The target is a carrier domain-containing protein from Paenibacillus.

Target sequence: MNRDAIEHEIAGIIQNMLKLPFVDADTDLIGETGVLDSLTVMRLLAEIERRYDFTLDEDDLTLDSISSIKRLAEWVIHSKQAGQ

Starting minibinder sequence: SVVEEFEEQYEANKRTWKKLKKMVKRDKKEAKKMSGKERKKMEKLVKDFEESLKDTEKELNERRKVFGDLAKESKSPEEILEKYKERFPNVNN

The two are predicted to dock like this:
Amino acid sequence: MNRDAIEHEIAGIIQNMLKLPFVDADTDLIGETGVLDSLTVMRLLAEIERRYDFTLDEDDLTLDSISSIKRLAEWVIHSKQAGQ
Amino acid sequence: SVVEEFEEQYEANKRTWKKLKKMVKRDKKEAKKMSGKERKKMEKLVKDFEESLKDTEKELNERRKVFGDLAKESKSPEEILEKYKERFPNVNN
């Protein structure tokens, strides 16, 4: 799996959800400068599960892993490899 | 039906909400094992996200109630969806 491609796909999902002109791998998702509330995080995770065909396991997820697109892409890669 | 699809989505959202709540509870305990600036940054992130989760639960409950009321008073599935979207104009499903 290509990390840059996954980062780009996640950015596209967020851009569409929030109607934003630009989102990149360095965009903060949560926290003081974050663009997502928890409802949007839930919808993002559901779309990721659907798009990458795996089921969210909360034991593998941390606030750090959803804090940026880069971290979230890393989590997707590890989750896909582990769930196979 | 439109009503069944809404209830399925509500239940799926509620399951994910519960998973995030468990994640936050665990991260809160893990933050106490950190020290210095790292601990303080993580504790603030946990606190802010936990508060966001409480707001999301209220939103999910409100959306369910409004949809239910519209389902009772509307003449067609199209009317339900139109009025629901009017009430929640930025809803992404």

All structures and outcomes here are predicted rather than measured, and real binding may differ.

The first round gives the binder isoleucine in place of Leu20, which rests against target Met42, and tyrosine in place of Arg63, which grazes target Leu39. The variant ranks worse, so the starting sequence remains the working design. Ile20 reaches target Val41, Met42 and Leu45, and Tyr63 still only grazes Leu39, but binder Phe49 and Thr56 lose their packing against target Ile66 and Met42, respectively. A side chain branched close to the backbone may shift how the helices sit.

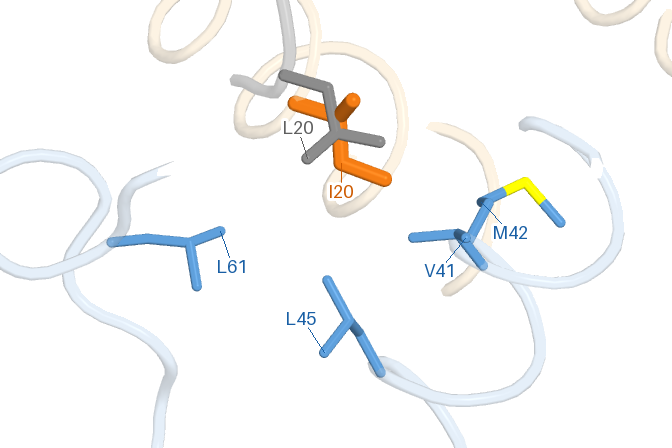
Isoleucine (orange) in place of binder Leu20 (gray), with target Val41, Met42, Leu45 and Leu61 in blue. Only one of the repeated predictions is pictured each time, with dashes for its possible hydrogen bonds; the text goes by what most predictions agree on, which may be fewer bonds.

Next come alanine in place of Leu20, beside target Met42, and phenylalanine in place of Val24, a first-helix residue with no lasting target contact. This pair is expected to reduce affinity sharply. The binder can no longer be placed reliably, perhaps because alanine leaves a hydrophobic gap or the added ring crowds its neighbours.

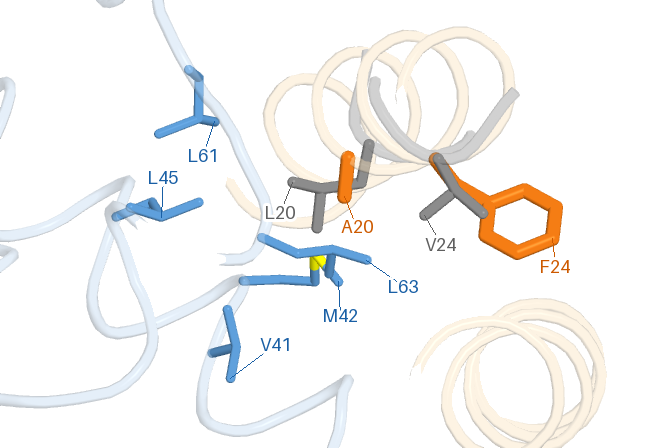
Alanine in place of Leu20 and phenylalanine in place of Val24, with target Val41, Met42 and Leu63.

Valine in place of Leu20 again alters the contact with target Met42, now alongside arginine in place of Leu60, which brushes target Leu39 and Met42. The result ranks worse. Val20 only skims target Val41 and Leu45, and binder Lys19 and Phe49 lose some packing, although Arg60 settles against target Met42. Valine may be too short for this spot.

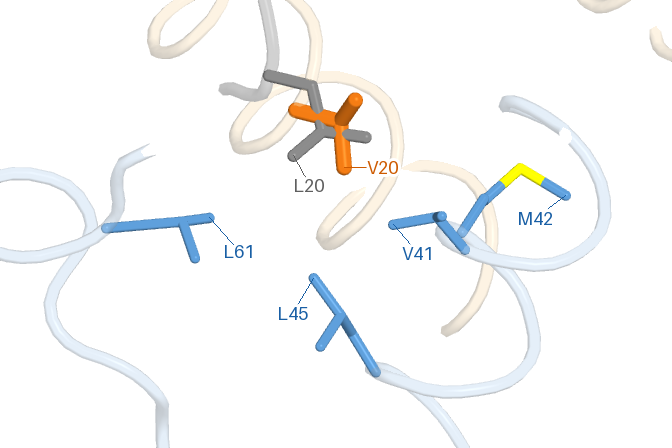
Valine in place of Leu20, with target Val41, Met42, Leu45 and Leu61.

The fourth round combines phenylalanine in place of Leu20, over target Met42, with leucine in place of Ser52, which hydrogen-bonds to target Ser38 from the second helix. It ranks far worse. With no trustworthy model of the complex, the cause is uncertain, but the ring may be too bulky, and leucine lacks serine's hydrogen-bonding hydroxyl.

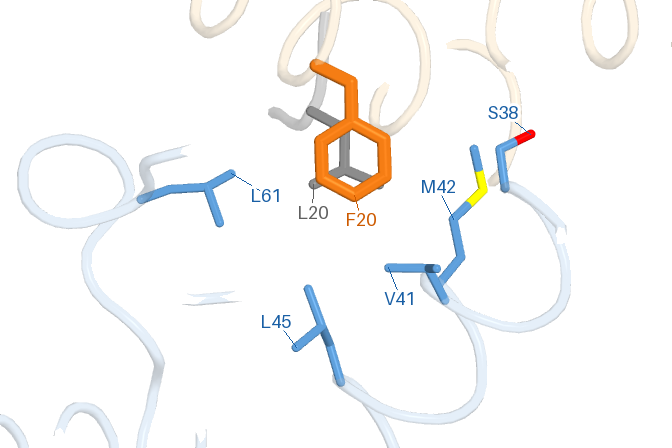
Phenylalanine in place of Leu20, with target Ser38, Val41, Met42 and Leu45.

The second helix then takes methionine in place of Phe49, whose ring meets target Ile30, Ser38, Val41, Leu63 and Ile66, and glutamate in place of Leu53, which leans on target Ser38. Predicted affinity hardly moves, and neither mutation is kept. Met49 retains only Ser38 and Leu63, and Glu53 makes no lasting contact. New contacts from binder Thr16 and Trp17 may compensate.

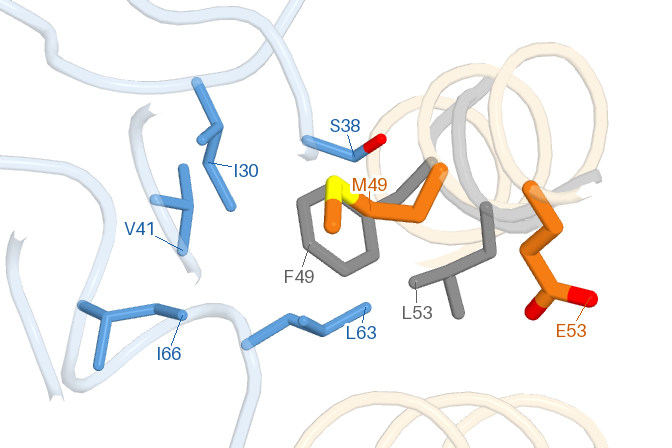
Methionine in place of Phe49 and glutamate in place of Leu53, with target Ser38, Val41 and Leu63.

Proline in place of Leu20 and methionine in place of Leu53 change side chains lying against target Met42 and Ser38, respectively. The variant ranks far worse and yields no dependable binding arrangement. Proline is the likelier cause, since it lacks the backbone amide hydrogen that helps hold a helix together.

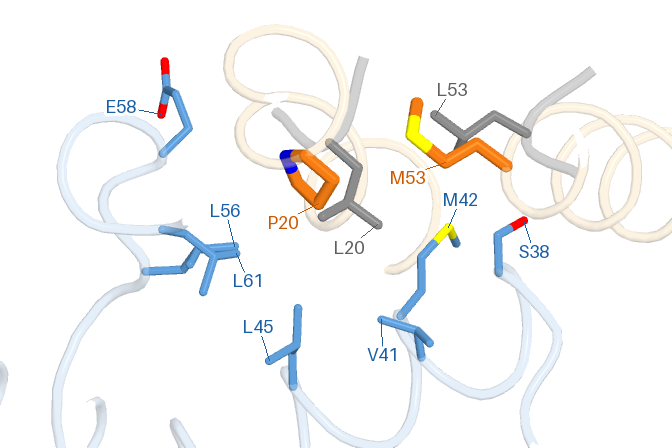
Proline in place of Leu20 and methionine in place of Leu53, overlaid on the working design's pose with target Ser38, Val41 and Met42.

The seventh round puts isoleucine in place of Phe49, the ring against target Val41 and Leu63, and proline in place of Leu60, in light contact with target Leu39 and Met42. Together they are expected to reduce affinity greatly. The binder's position becomes uncertain; proline may distort the second helix, and isoleucine may cover less surface than the ring.

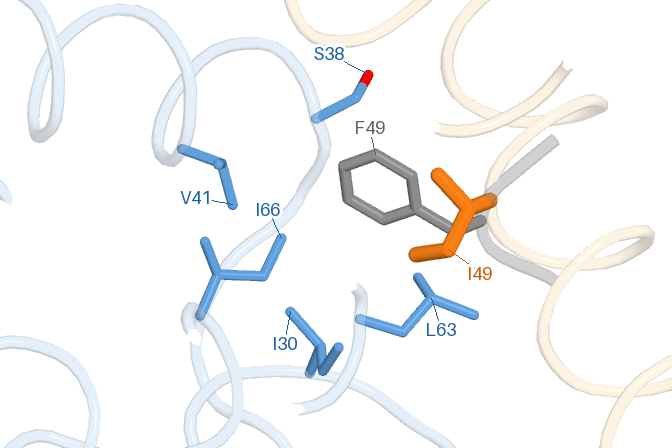
Isoleucine in place of Phe49, with target Ile30, Val41, Leu63 and Ile66.

Methionine in place of Leu20, next to target Met42, is paired with leucine in place of Asp27, which touches target Thr62 and Leu63 and hydrogen-bonds to the latter's backbone. This design ranks worse. Met20 spreads across target Ser38, Val41 and Met42, but Leu27 loses the hydrogen bond, and binder Leu45 and Val46 let go of target Leu63. Removing a polar anchor may loosen this end of the interface.

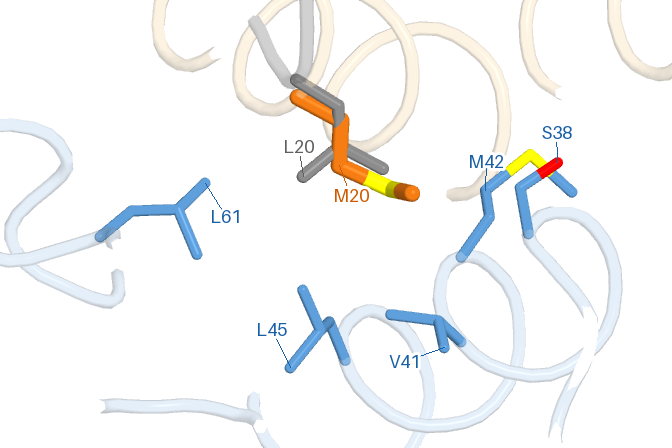
Methionine in place of Leu20, with target Ser38, Val41 and Met42.

The ninth round introduces valine in place of Thr16, which sits on target Met42, and lysine in place of Arg26, which touches target Asp59 and hydrogen-bonds to the target backbone at Glu58 and Leu61. The pair is expected to enhance affinity and enters the working design. Val16 contacts target Met42, Leu45 and Ala46, while Lys26 bonds to the backbone of Glu58, Asp59 and Leu61. Exchanging a hydroxyl for a methyl plausibly suits the nonpolar patch, and lysine's amino group suits backbone carbonyls, but either mutation could account for the gain.

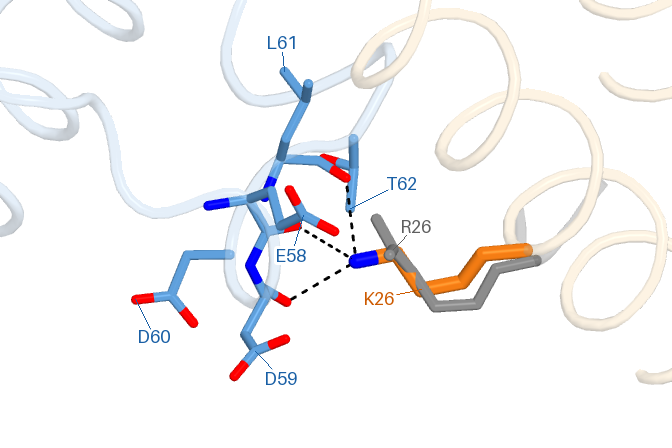
Lysine in place of Arg26, with target Glu58, Asp59 and Leu61.

Onto this design go glutamate in place of Lys22, which forms a salt bridge with target Glu58, and lysine in place of Arg63, which lies near the similarly charged target Arg43. The ranking is about level, and the working design stands. Glu22 loses the bridge, while Lys63 merely brushes target Leu39. Lost attraction and eased repulsion may cancel.

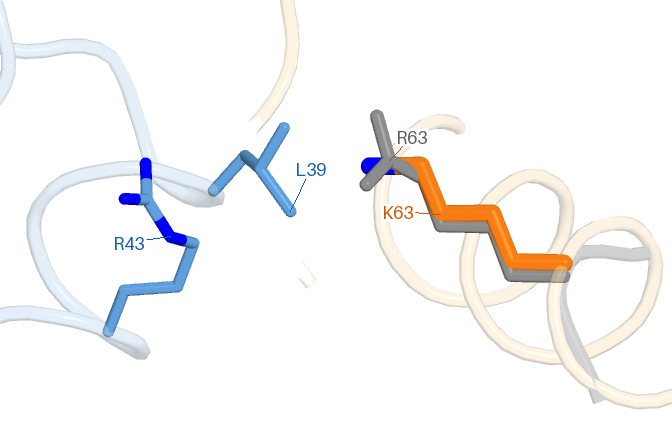
Lysine in place of Arg63, with target Leu39 and Arg43.

Valine in place of both Gln9 and Ala12 alters two first-helix residues that scarcely reach target Ala46. Affinity is expected to stay much the same, and the mutations are dropped. Val9 has no stable contact and Val12 still only grazes Ala46, suggesting that these positions are peripheral, despite some added packing further along the helix.

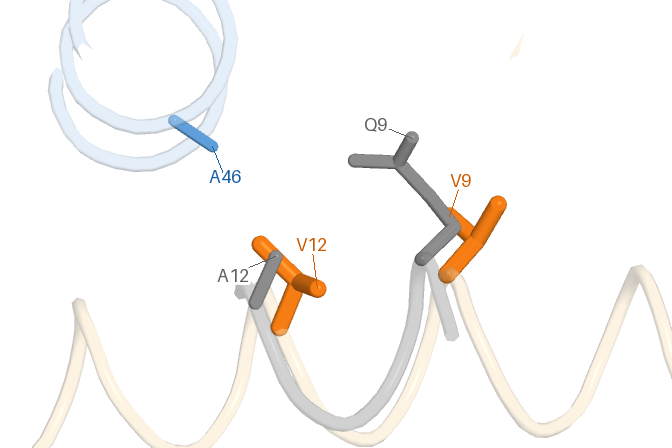
Valine in place of Gln9 and Ala12, with target Ala46.

The twelfth round has alanine in place of Ser52 and valine in place of Thr56. Both original residues hydrogen-bond to target Ser38, and Thr56 also bonds to the backbone of target Leu39. The variant ranks far worse. Val56 fits against target Ser38, Leu39 and Met42, but Ala52 hardly reaches Ser38, and the hydrogen bonds from both positions disappear. Packing alone apparently cannot replace them.

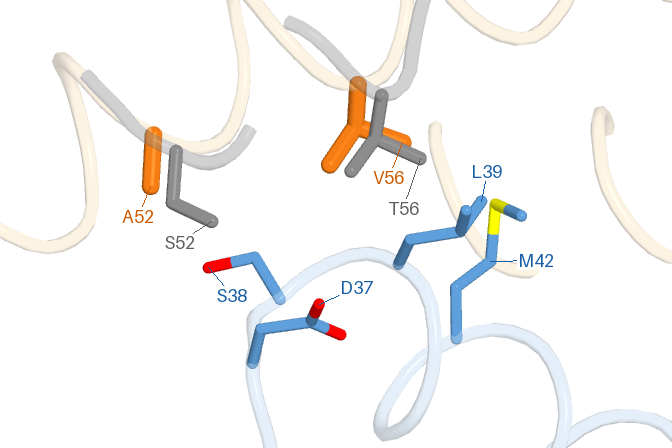
Alanine in place of Ser52 and valine in place of Thr56, with target Ser38, Leu39 and Met42.

Alanine in place of Ser52, the partner of target Ser38, returns with tyrosine in place of Arg63, near target Arg43. This combination is expected to reduce affinity. Ala52 keeps a bond to Ser38 through its own backbone and Tyr63 rests on target Leu39, but the serine's side-chain bonds are gone. The setback is milder than in the previous round, possibly because binder Thr56 remains, though the tyrosine may also contribute.

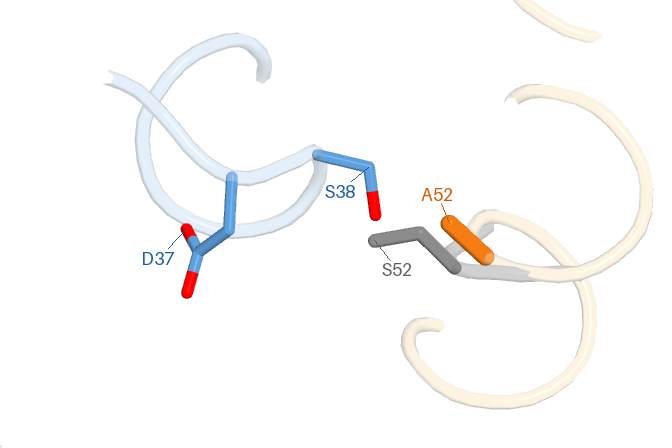
Alanine in place of Ser52, with target Asp37 and Ser38.

The fourteenth round uses phenylalanine in place of Trp17, which lies on target Met42, and aspartate in place of Ser52, hydrogen-bonded to target Ser38. It ranks better and becomes the working design. Phe17 preserves the Met42 contact, while Asp52 bonds to Ser38, including its backbone, and also touches target Asp37. A carboxylate may suit the exposed amide groups at the start of this target helix, although the smaller ring's contribution cannot be separated.

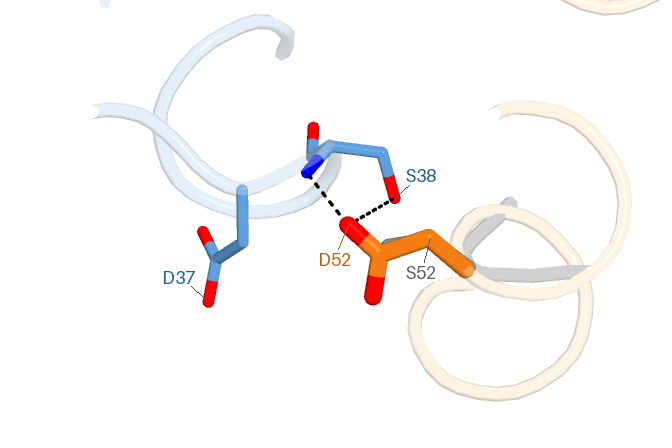
Aspartate in place of Ser52, with target Asp37 and Ser38.

Tyrosine in place of Asp27 and leucine in place of Asp52 then change residues that bond to the target backbone at Leu63 and Ser38, respectively. The pair is expected to reduce affinity steeply. No reliable complex emerges, plausibly because polar anchors on both helices are removed at once.

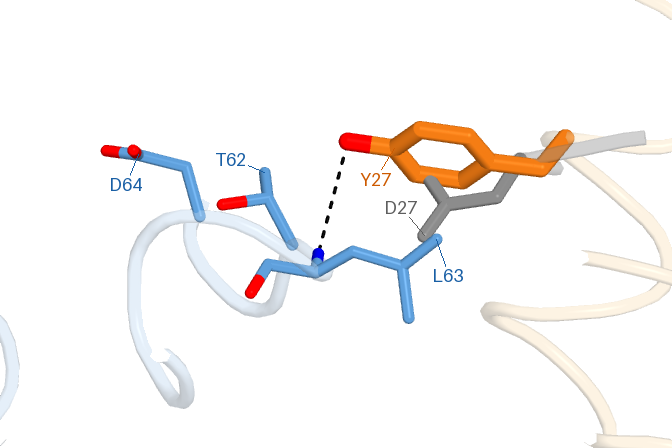
Tyrosine in place of Asp27, with target Thr62, Leu63 and Asp64.

The sixteenth round brings arginine in place of Gln9 and, in a loop, aspartate in place of Asn90; neither original residue now contacts the target consistently. The variant ranks about the same and is not adopted. Arg9 grazes target Glu47, and Asp90 gains a salt bridge and a hydrogen bond with target Arg43. The contacts do not explain why no benefit follows.

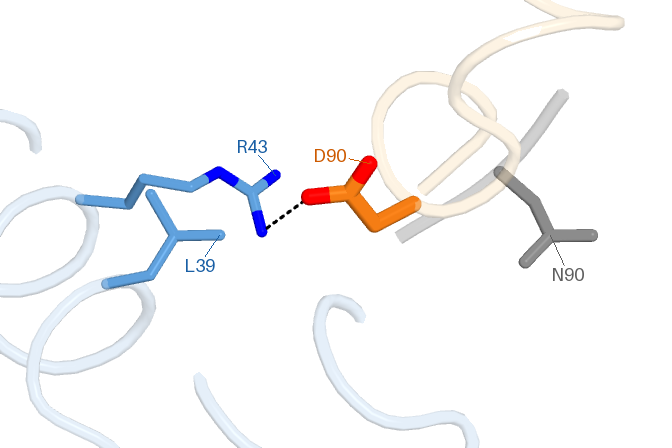
Aspartate in place of Asn90, with target Leu39 and Arg43.

The best design is that of the fourteenth round, carrying Val16, Phe17, Lys26 and Asp52. It ranks far better than the start, and its interface is predicted with confidence.

Final sequence: SVVEEFEEQYEANKRVFKKLKKMVKKDKKEAKKMSGKERKKMEKLVKDFEEDLKDTEKELNERRKVFGDLAKESKSPEEILEKYKERFPNVNN

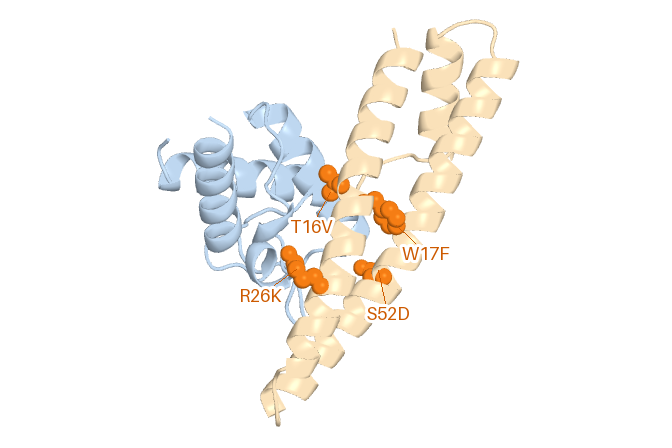
The final complex, with the target pale blue, the binder pale orange and the side chains that differ from the start as orange spheres.

The predictions favor a binder with a hydrophobic centre flanked by hydrogen bonds. Binder Val16, Phe17 and Leu20 cover the area around target Met42, while binder Met23, Leu45, Val46 and Phe49 gather around target Leu63. Leucine is the safest choice at binder position 20, since every replacement ranks worse, though always alongside a second mutation. Position 49 appears to tolerate methionine.

The favored polar residues bond largely to the target's backbone: binder Lys26 at target Glu58, Asp59 and Leu61, binder Asp27 at target Leu63, and binder Asp52 and Thr56 at target Ser38 and Leu39. The predictions argue against hydrophobic side chains at binder positions 27, 52 and 56 and against proline within either contact helix, and they give little reward for extra contacts at the rim.